The target is a bacterial DNA-binding transcriptional regulator of the MerR family.

Target sequence: MTIQEAARRSGLSAHTLRYYERIGLIHSVGRDGSGHRDYAEEDLQWLEFLLKLRTTGMPIADMCRYAELRRMGDHTATERMHMLELHRERVRSRIAELTQDLKVLDYKIDNYRELM

Starting antibody Fv, numbered sequentially along each chain: VH: EVQLVQSGAEVKKPGESLKISCKGSGYNFEVYAIGWVRQMPGKGLEWMGMIFPGSSLIYYSEKFKVQVTISADKSISTAYLQWSSLKASDTAMYYCARVNPYSYYAMDYWGQGTLVTVSS VL: DIVMTQTPLSLSVTPGQPASISCRSSQSFPSEEDNRNLHWYLQKPGQSPQLLIYEVSKRFSGVPDRFSGSGSGTDFTLKISRVEAEDVGVYYCMQLHQTTFTFGQGTKVEIK

The predicted pose of the binder on its target:
Amino acid sequence: MTIQEAARRSGLSAHTLRYYERIGLIHSVGRDGSGHRDYAEEDLQWLEFLLKLRTTGMPIADMCRYAELRRMGDHTATERMHMLELHRERVRSRIAELTQDLKVLDYKIDNYRELM
Amino acid sequence: EVQLVQSGAEVKKPGESLKISCKGSGYNFEVYAIGWVRQMPGKGLEWMGMIFPGSSLIYYSEKFKVQVTISADKSISTAYLQWSSLKASDTAMYYCARVNPYSYYAMDYWGQGTLVTVSS
Amino acid sequence: DIVMTQTPLSLSVTPGQPASISCRSSQSFPSEEDNRNLHWYLQKPGQSPQLLIYEVSKRFSGVPDRFSGSGSGTDFTLKISRVEAEDVGVYYCMQLHQTTFTFGQGTKVEIK
Repeated sequence: MTIQEAARRSGLSAHTLRYYERIGLIHSVGRDGSGHRDYAEEDLQWLEFLLKLRTTGMPIADMCRYAELRRMGDHTATERMHMLELHRERVRSRIAELTQDLKVLDYKIDNYRELM
Repeated sequence: EVQLVQSGAEVKKPGESLKISCKGSGYNFEVYAIGWVRQMPGKGLEWMGMIFPGSSLIYYSEKFKVQVTISADKSISTAYLQWSSLKASDTAMYYCARVNPYSYYAMDYWGQGTLVTVSS
Repeated sequence: DIVMTQTPLSLSVTPGQPASISCRSSQSFPSEEDNRNLHWYLQKPGQSPQLLIYEVSKRFSGVPDRFSGSGSGTDFTLKISRVEAEDVGVYYCMQLHQTTFTFGQGTKVEIK
């Protein structure tokens, strides 16, 4: 599929997809007979996973390291798992913080209701 | 008022076992890790390992992974560092620190240290 | 294994003058962007270490604004714009690579 179709399906801009390729997050995207990028379905599956890492707050540098380890093959699987375990702990910490912030908001809202 | 309070100084002989403790308070113990750091006399800091009590994940420095055991009891907000057989070279100050995943695993609060002296 | 190299290892500073400490990692990242895995600590004489700077450039709570951090890739710098007597101690950088933390050797800062 074209870069425009890949962008549409992923919810990213074509500019962002080219950027991800430049920094090594997306590797070895094929070309069609006219020299345009030709995304395979496995490229999109990989991209969807990268988006989960990004939207949950993984820094670009860590995503690049994870992508590099993935390209090195199955012998890096333990290292990649440990990176995801640490990222999960970061996500859990953020959830705990947001839960506490929500309690503060509830307290403030309740105070305003008492003024009414 | 995050606090990490470590167990007291220890004087031991080679071959003895030892378990030192680090009790956390003033925060949700299960959301953060506890890291252990060694400082040999007159030397710098060395990371030994860390434990995430909430998820039971334990990570060791390659140097220390066969020398010590890290554990925690989350019901009493306490982490432990343990030796089965002490050596004279284990003489050092041992710090625990809270590892904050949100601050990208910075060690934001530290215990007071536990001095372990191993001599014949 | 990762080696973190600090320079200088010792620094004698006239009060009020700037100081700069370098930390270099033996391992580079594949990208120049958003390298958040480096932190700075201060151990004052007779005290436990304390966090100064996290994620390269963020000051921890209560840390004066005369402390700043910068850097990317393998090269990181801690700067003190005007050294005060209370800044004496040993400064350590620390980097996380995957699940492994590595401290630099430390930089001892003294007042002339």

All structures and binding outcomes here were predicted by computation, not measured.

## Candidate 1: VH Y105->V

Judged against the starting design, VH Y105->V conferred greatly diminished predicted binding. This CDR-H3 tyrosine had rested against target L86 and hydrogen-bonded to its backbone. With valine, the complex could not be modelled reliably, so the likely explanation, that a short side chain cannot fill the ring's space, remained an inference. Tyrosine stayed.

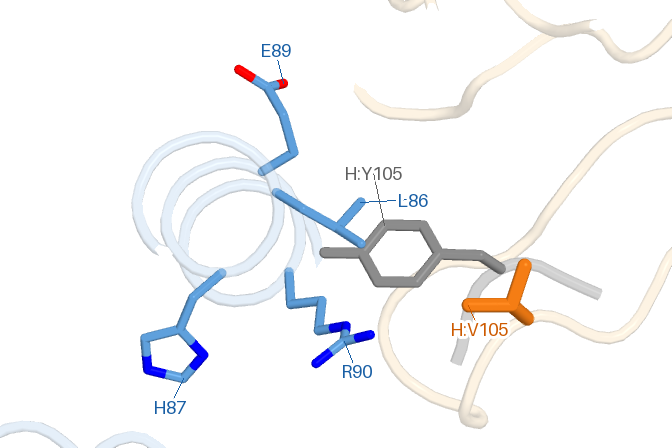
VH Y105->V beside target L86, H87, E89 and R90, with the old side chain gray, the new one orange and target residues blue. In every panel, a dashed line is a polar contact in that particular model; the discussion ignores those that don't recur across predictions.

## Candidate 2: VL T99->Y

VL T99->Y yielded a binder predicted to be about equivalent to the working design. Threonine at this CDR-L3 position touched target H82 and L86, and tyrosine touched the same pair. There was apparently room for a ring, but it found no new partner, and threonine was retained.

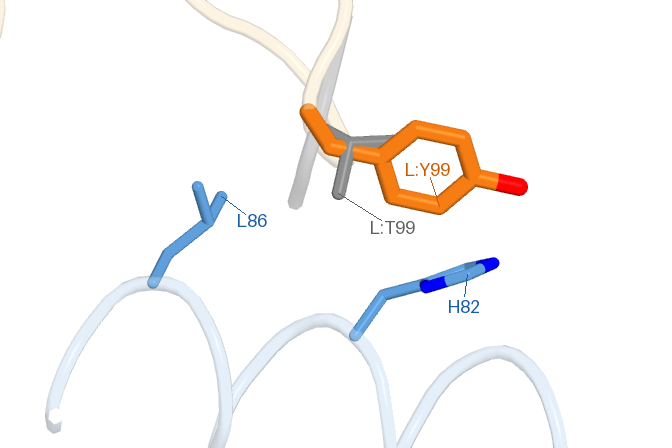
VL T99->Y with target H82 and L86.

## Candidate 3: VH P101->R

For VH P101->R, the prediction was sharply weakened binding. The CDR-H3 proline had nestled against target E89, R90 and S93, with its backbone hydrogen-bonded to R90. Arginine gave no dependable model of the complex. It may have relaxed a loop shape held by proline, or brought too much bulk and positive charge near target R90. The change was dropped.

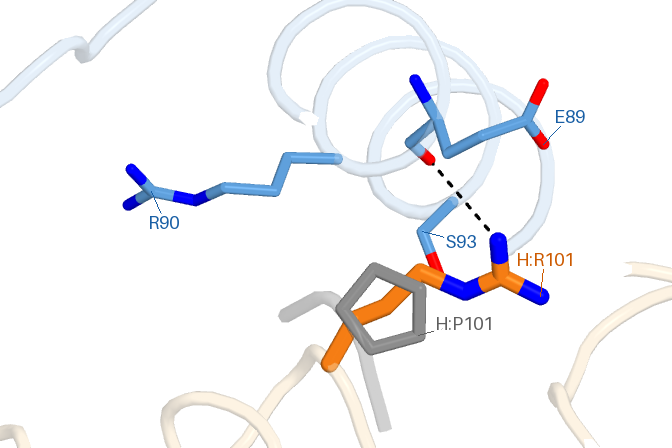
VH P101->R with target E89, R90 and S93.

## Candidate 4: VH Y105->K

Against the working design, VH Y105->K was predicted to leave the Fv a far poorer binder. As with valine, no trustworthy bound structure emerged. Lysine is long but slender and flexible, so it probably could not reproduce the ring's broad contact with target L86, and its charge may have been unwelcome near target R90. Tyrosine was kept again.

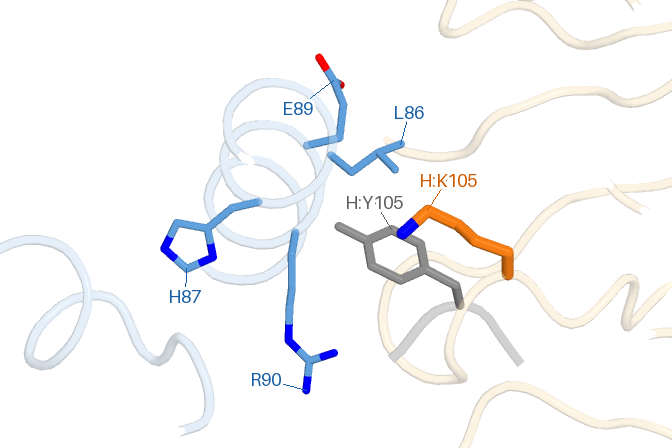
VH Y105->K with target L86, H87, E89 and R90.

## Candidate 5: VH Y102->R

With the working design as the baseline, VH Y102->R raised predicted affinity. The CDR-H3 tyrosine had hydrogen-bonded to target R94 and lain against R94 and E97. Arginine still touched both, formed a salt bridge with target E97, and added packing and a hydrogen bond with target S93, which VH V31 no longer touched. A flexible polar side chain seemed to suit this polar stretch of helix, and the change entered the working design.

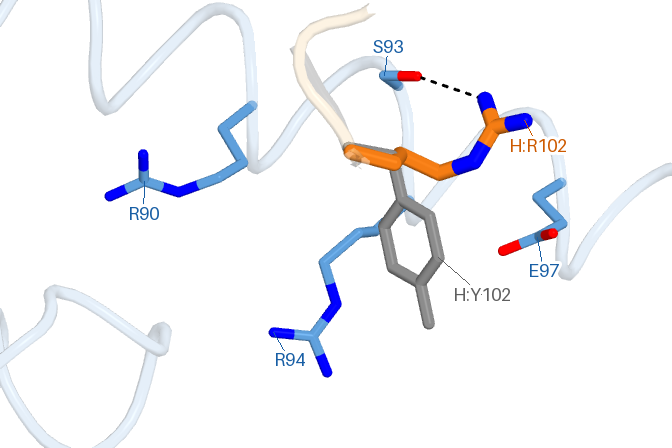
VH Y102->R with target R90, S93, R94 and E97.

## Candidate 6: VH Y105->W

With VH Y105->W in place, predicted binding stayed about level. Tryptophan lost the hydrogen bond to the target L86 backbone but still covered L86 and R90, and also reached E89. Elsewhere, VL D34 met target A61, while VH L57 lost target E89 and VL T99 lost target L86. Alongside valine and lysine, this suggested that a large aromatic face mattered more than that particular hydrogen bond. The working design kept tyrosine.

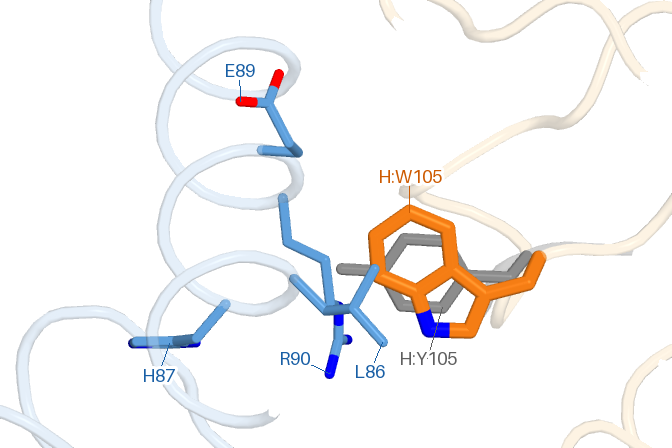
VH Y105->W with target L86, H87, E89 and R90.

## Candidate 7: VH R102->Q

Compared with the working design, VH R102->Q conferred no appreciable change in predicted binding. Glutamine gave up the salt bridge to target E97 and the hydrogen bond to S93, but still lay against S93 and R94 and hydrogen-bonded to the target R90 backbone. The salt bridge therefore looked replaceable. Both residues offered a flexible polar side chain touching target S93, which tyrosine had not. Arginine stayed.

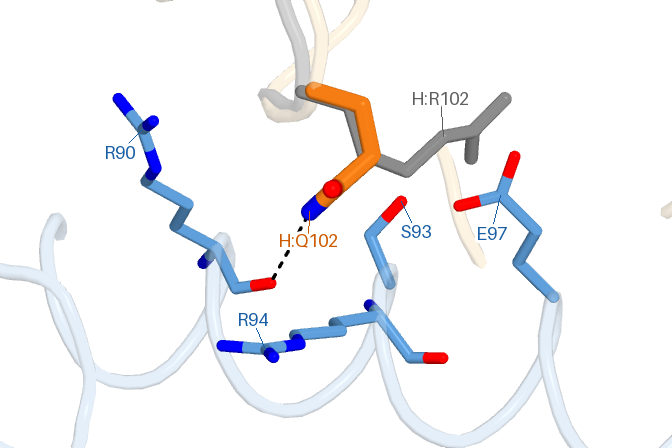
VH R102->Q with target R90, S93, R94 and E97.

## Candidate 8: VL Q98->I

VL Q98->I yielded what was predicted to be a tighter binder. In CDR-L3, glutamine had contacted target E79 and M83 and hydrogen-bonded to E79. Isoleucine kept both neighbours without the hydrogen bond, and VH Y104 lost its packing against target R90. The contacts alone did not explain the gain, though a compact hydrophobic side chain plausibly suited the methionine better than an amide did. Isoleucine was carried forward alongside VH R102.

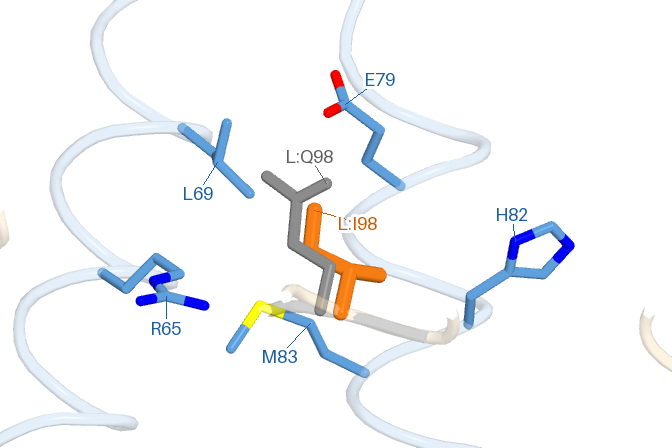
VL Q98->I with target R65, L69, E79, H82 and M83.

## Candidate 9: VL E33->V

For VL E33->V, computed binding was essentially unchanged. The CDR-L1 glutamate had hydrogen-bonded to target Y19 and touched I60, whereas valine sat against target I23, I60 and A61. VL F29 also reached target A61, and VL R36 lost target P59. Trading a polar bond for hydrophobic contact apparently came out even, so glutamate remained.

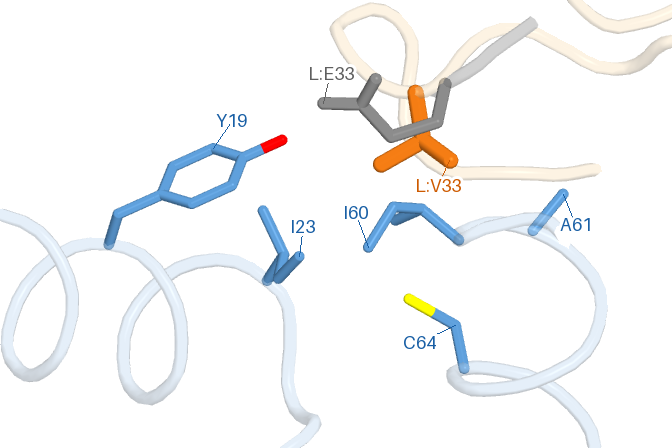
VL E33->V with target Y19, I23, I60, A61 and C64.

## Candidate 10: VL I98->W

VL I98->W was predicted to make the Fv a poorer binder than the working design. Tryptophan kept contact with target M83 but left E79 for D62 and R65. Meanwhile, the packing of VH Y104 shifted from target D62 to R90, and VL R36 came away from target P59. The bulky ring may have disturbed the fit of its neighbours, and it was not adopted.

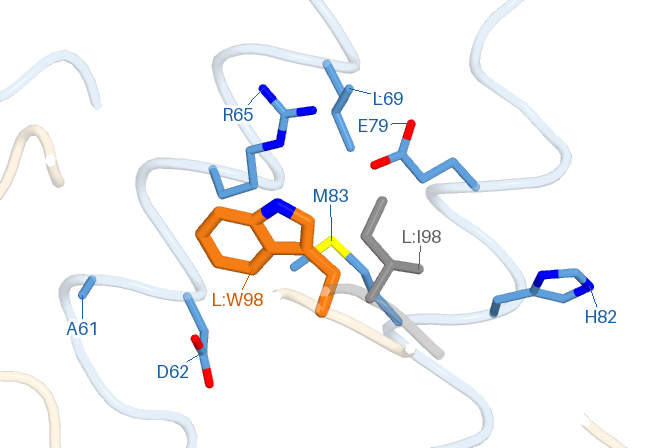
VL I98->W with target residues including D62, R65, E79 and M83.

## Candidate 11: VL F29->R

VL F29->R kept predicted affinity near that of the working design. The CDR-L1 phenylalanine had only grazed target R65, while arginine reached target E68 and formed a salt bridge. VL S31 also gained contact with target A61, and VL E33 packed against target Y19. An ion pair at the rim of an interface often barely repays the cost of shedding water, which may be why nothing was gained overall. Phenylalanine stayed.

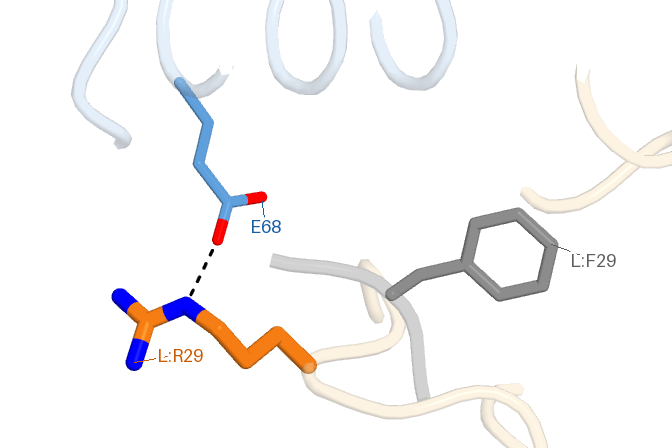
VL F29->R with target E68, the old binder superimposed on the new pose.

## Candidate 12: VL I98->Y

With VL I98->Y in place, predicted binding fell steeply. Tyrosine retained target E79 and M83 and added R65. As with tryptophan, VH Y104 shifted its packing from target D62 to R90, and VL R36 lost target P59. VH P101 also lost target E89, while VL D34 gained target I60. Excess bulk again seemed likely, although the contacts did not establish why tyrosine fared worse than the larger tryptophan. Isoleucine was retained.

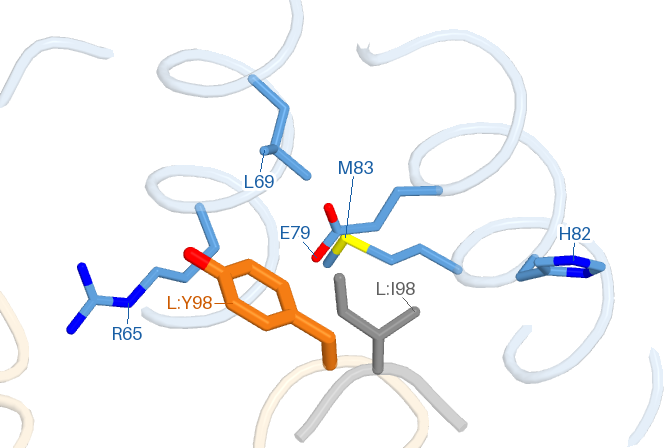
VL I98->Y with target R65, L69, E79, H82 and M83.

## Candidate 13: VH R102->Y

Judged against the working design, the reversion VH R102->Y conferred much weaker predicted binding. Tyrosine hydrogen-bonded to target R94 and, through its backbone, to R90, but lost arginine's hold on target S93 and its salt bridge with E97. VH V31 regained target S93, and VL R36 lost target P59. The replacement bonds apparently did not compensate for a rigid ring's poorer match to this surface, so arginine stayed.

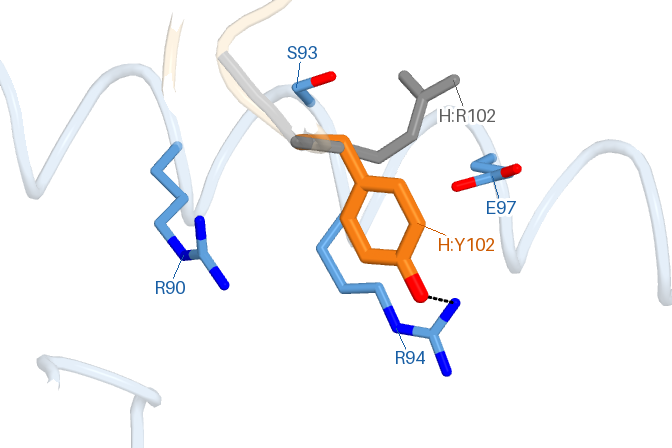
VH R102->Y with target R90, S93, R94 and E97.

## Candidate 14: VL I98->R

Applied to the working design, VL I98->R yielded a far looser binder in the prediction. Arginine formed a salt bridge with target E79, but lost M83 and brought its positive charge close to target R65. Several CDR-H3 residues gained contact with target R90, while VH Y104 lost its packing on target D62 and VL E33 its hydrogen bond to target Y19. Repulsion and lost hydrophobic contact probably outweighed the ion pair. Isoleucine remained.

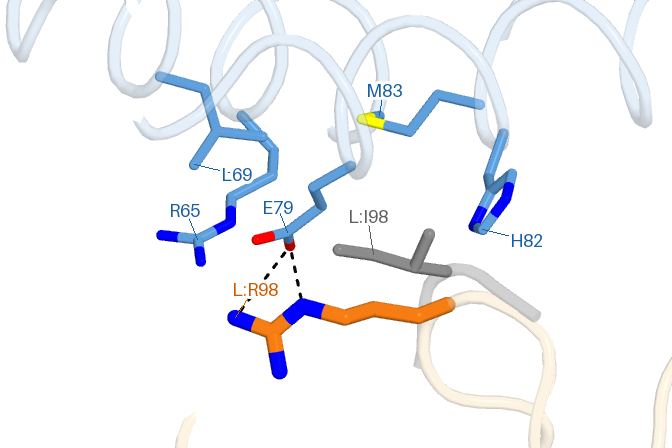
VL I98->R with target R65, L69, E79, H82 and M83.

## Candidate 15: VL R36->P

For VL R36->P, the prediction was improved binding relative to the working design. The CDR-L1 arginine had touched target P59 but sat near the equally positive target R90. Proline kept the P59 contact without the charge. Target R90 gained a hydrogen bond to the VH P101 backbone and packing from VH Y105, and VL N35 met target A61. Relief of repulsion was a plausible cause, though proline may also have stiffened the loop. The change joined the working design.

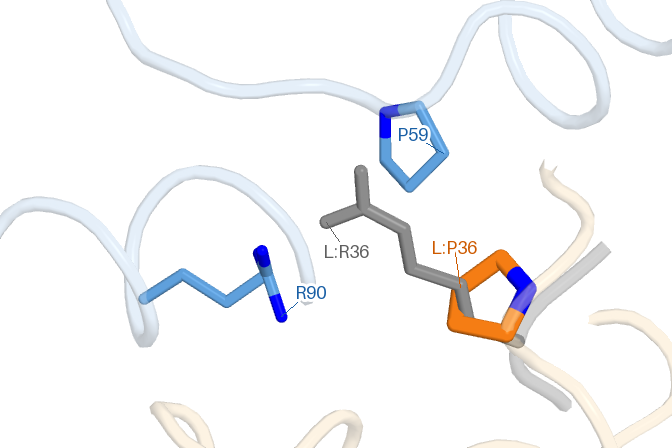
VL R36->P with target P59 and R90.

## Candidate 16: VH R102->Y

Against the working design, now carrying VL P36, VH R102->Y was predicted to leave a poorer binder. Tyrosine again hydrogen-bonded to target R94 and lay against R94 and E97, giving up target S93 and the salt bridge. VH Y105 also lost contact with target R90. The preference for arginine over tyrosine thus held in each background tested, and arginine was kept.

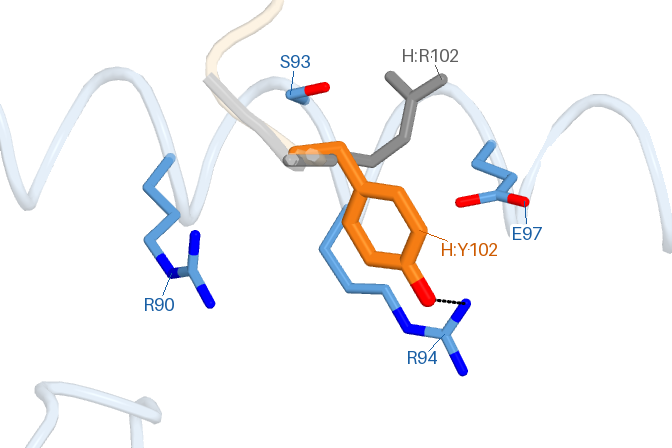
VH R102->Y beside target R90, S93, R94 and E97.

## Candidate 17: VH Y59->R

Relative to the working design, VH Y59->R lowered predicted affinity. The CDR-H2 tyrosine had covered target H82 and L86 while hydrogen-bonding to E85. Arginine kept target H82 and formed a salt bridge with E85, but no longer touched L86. Elsewhere, VH P101 lost target E89 and VL E33 gained target I60. The ring's contact with the leucine was probably worth more than the charge pair, and tyrosine stayed.

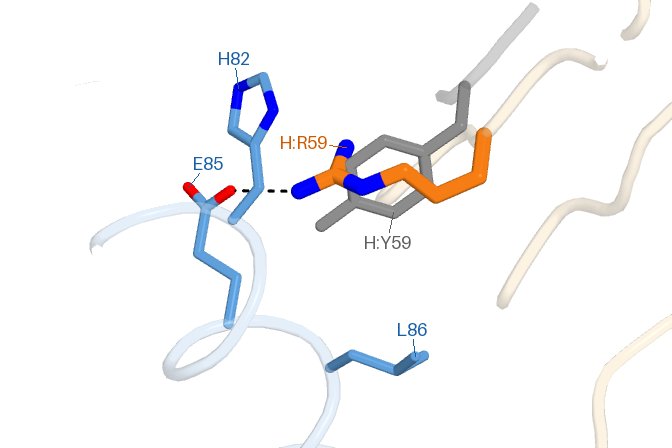
VH Y59->R with target H82, E85 and L86.

## The final design and what the target favors

The best design combined VH Y102->R, VL Q98->I and VL R36->P, and was predicted to bind far better than the start, with a confidently modelled interface.

Final sequence: VH: EVQLVQSGAEVKKPGESLKISCKGSGYNFEVYAIGWVRQMPGKGLEWMGMIFPGSSLIYYSEKFKVQVTISADKSISTAYLQWSSLKASDTAMYYCARVNPRSYYAMDYWGQGTLVTVSS VL: DIVMTQTPLSLSVTPGQPASISCRSSQSFPSEEDNPNLHWYLQKPGQSPQLLIYEVSKRFSGVPDRFSGSGSGTDFTLKISRVEAEDVGVYYCMQLHITTFTFGQGTKVEIK

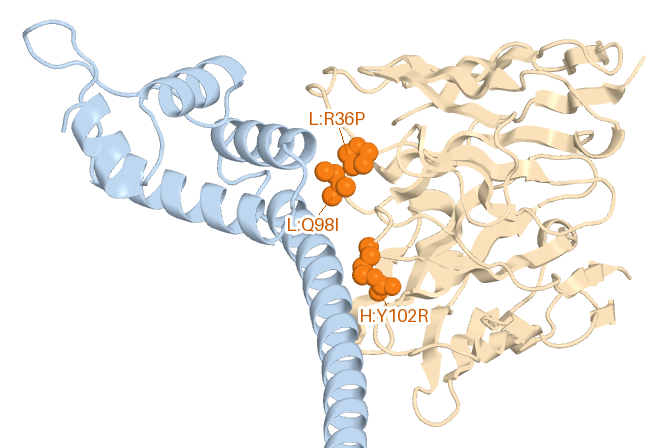
The whole final complex, with the target pale blue, the binder pale orange and side chains that differ from the start as orange spheres.

The predictions favored a binder that covers the target helix from E79 to E97, centred on L86. VH F52, Y59 and Y105 and VL L96 and T99 surrounded that leucine. Aromatic rings were preferred at VH 59 and VH 105, with tyrosine or tryptophan serving at the latter. Farther along, the models favored proline at VH 101 against target E89, R90 and S93, and a flexible polar residue, arginine or glutamine, at VH 102.

At VL 98, compact, hydrophobic isoleucine did best against target E79 and M83, ahead of glutamine, aromatics and arginine. At VL 36, uncharged proline was preferred beside target P59, which VH Y104 also touched while hydrogen-bonding to target D62. VL 29, 33 and 99 each tolerated the one change tried, without benefit.

The predictions argued against positive charge crowding target R65 or R90, large side chains at VL 98, and giving up contact with target M83 or L86 for a salt bridge. New ion pairs accompanied better, level and worse outcomes alike, so each is best judged by what it displaces.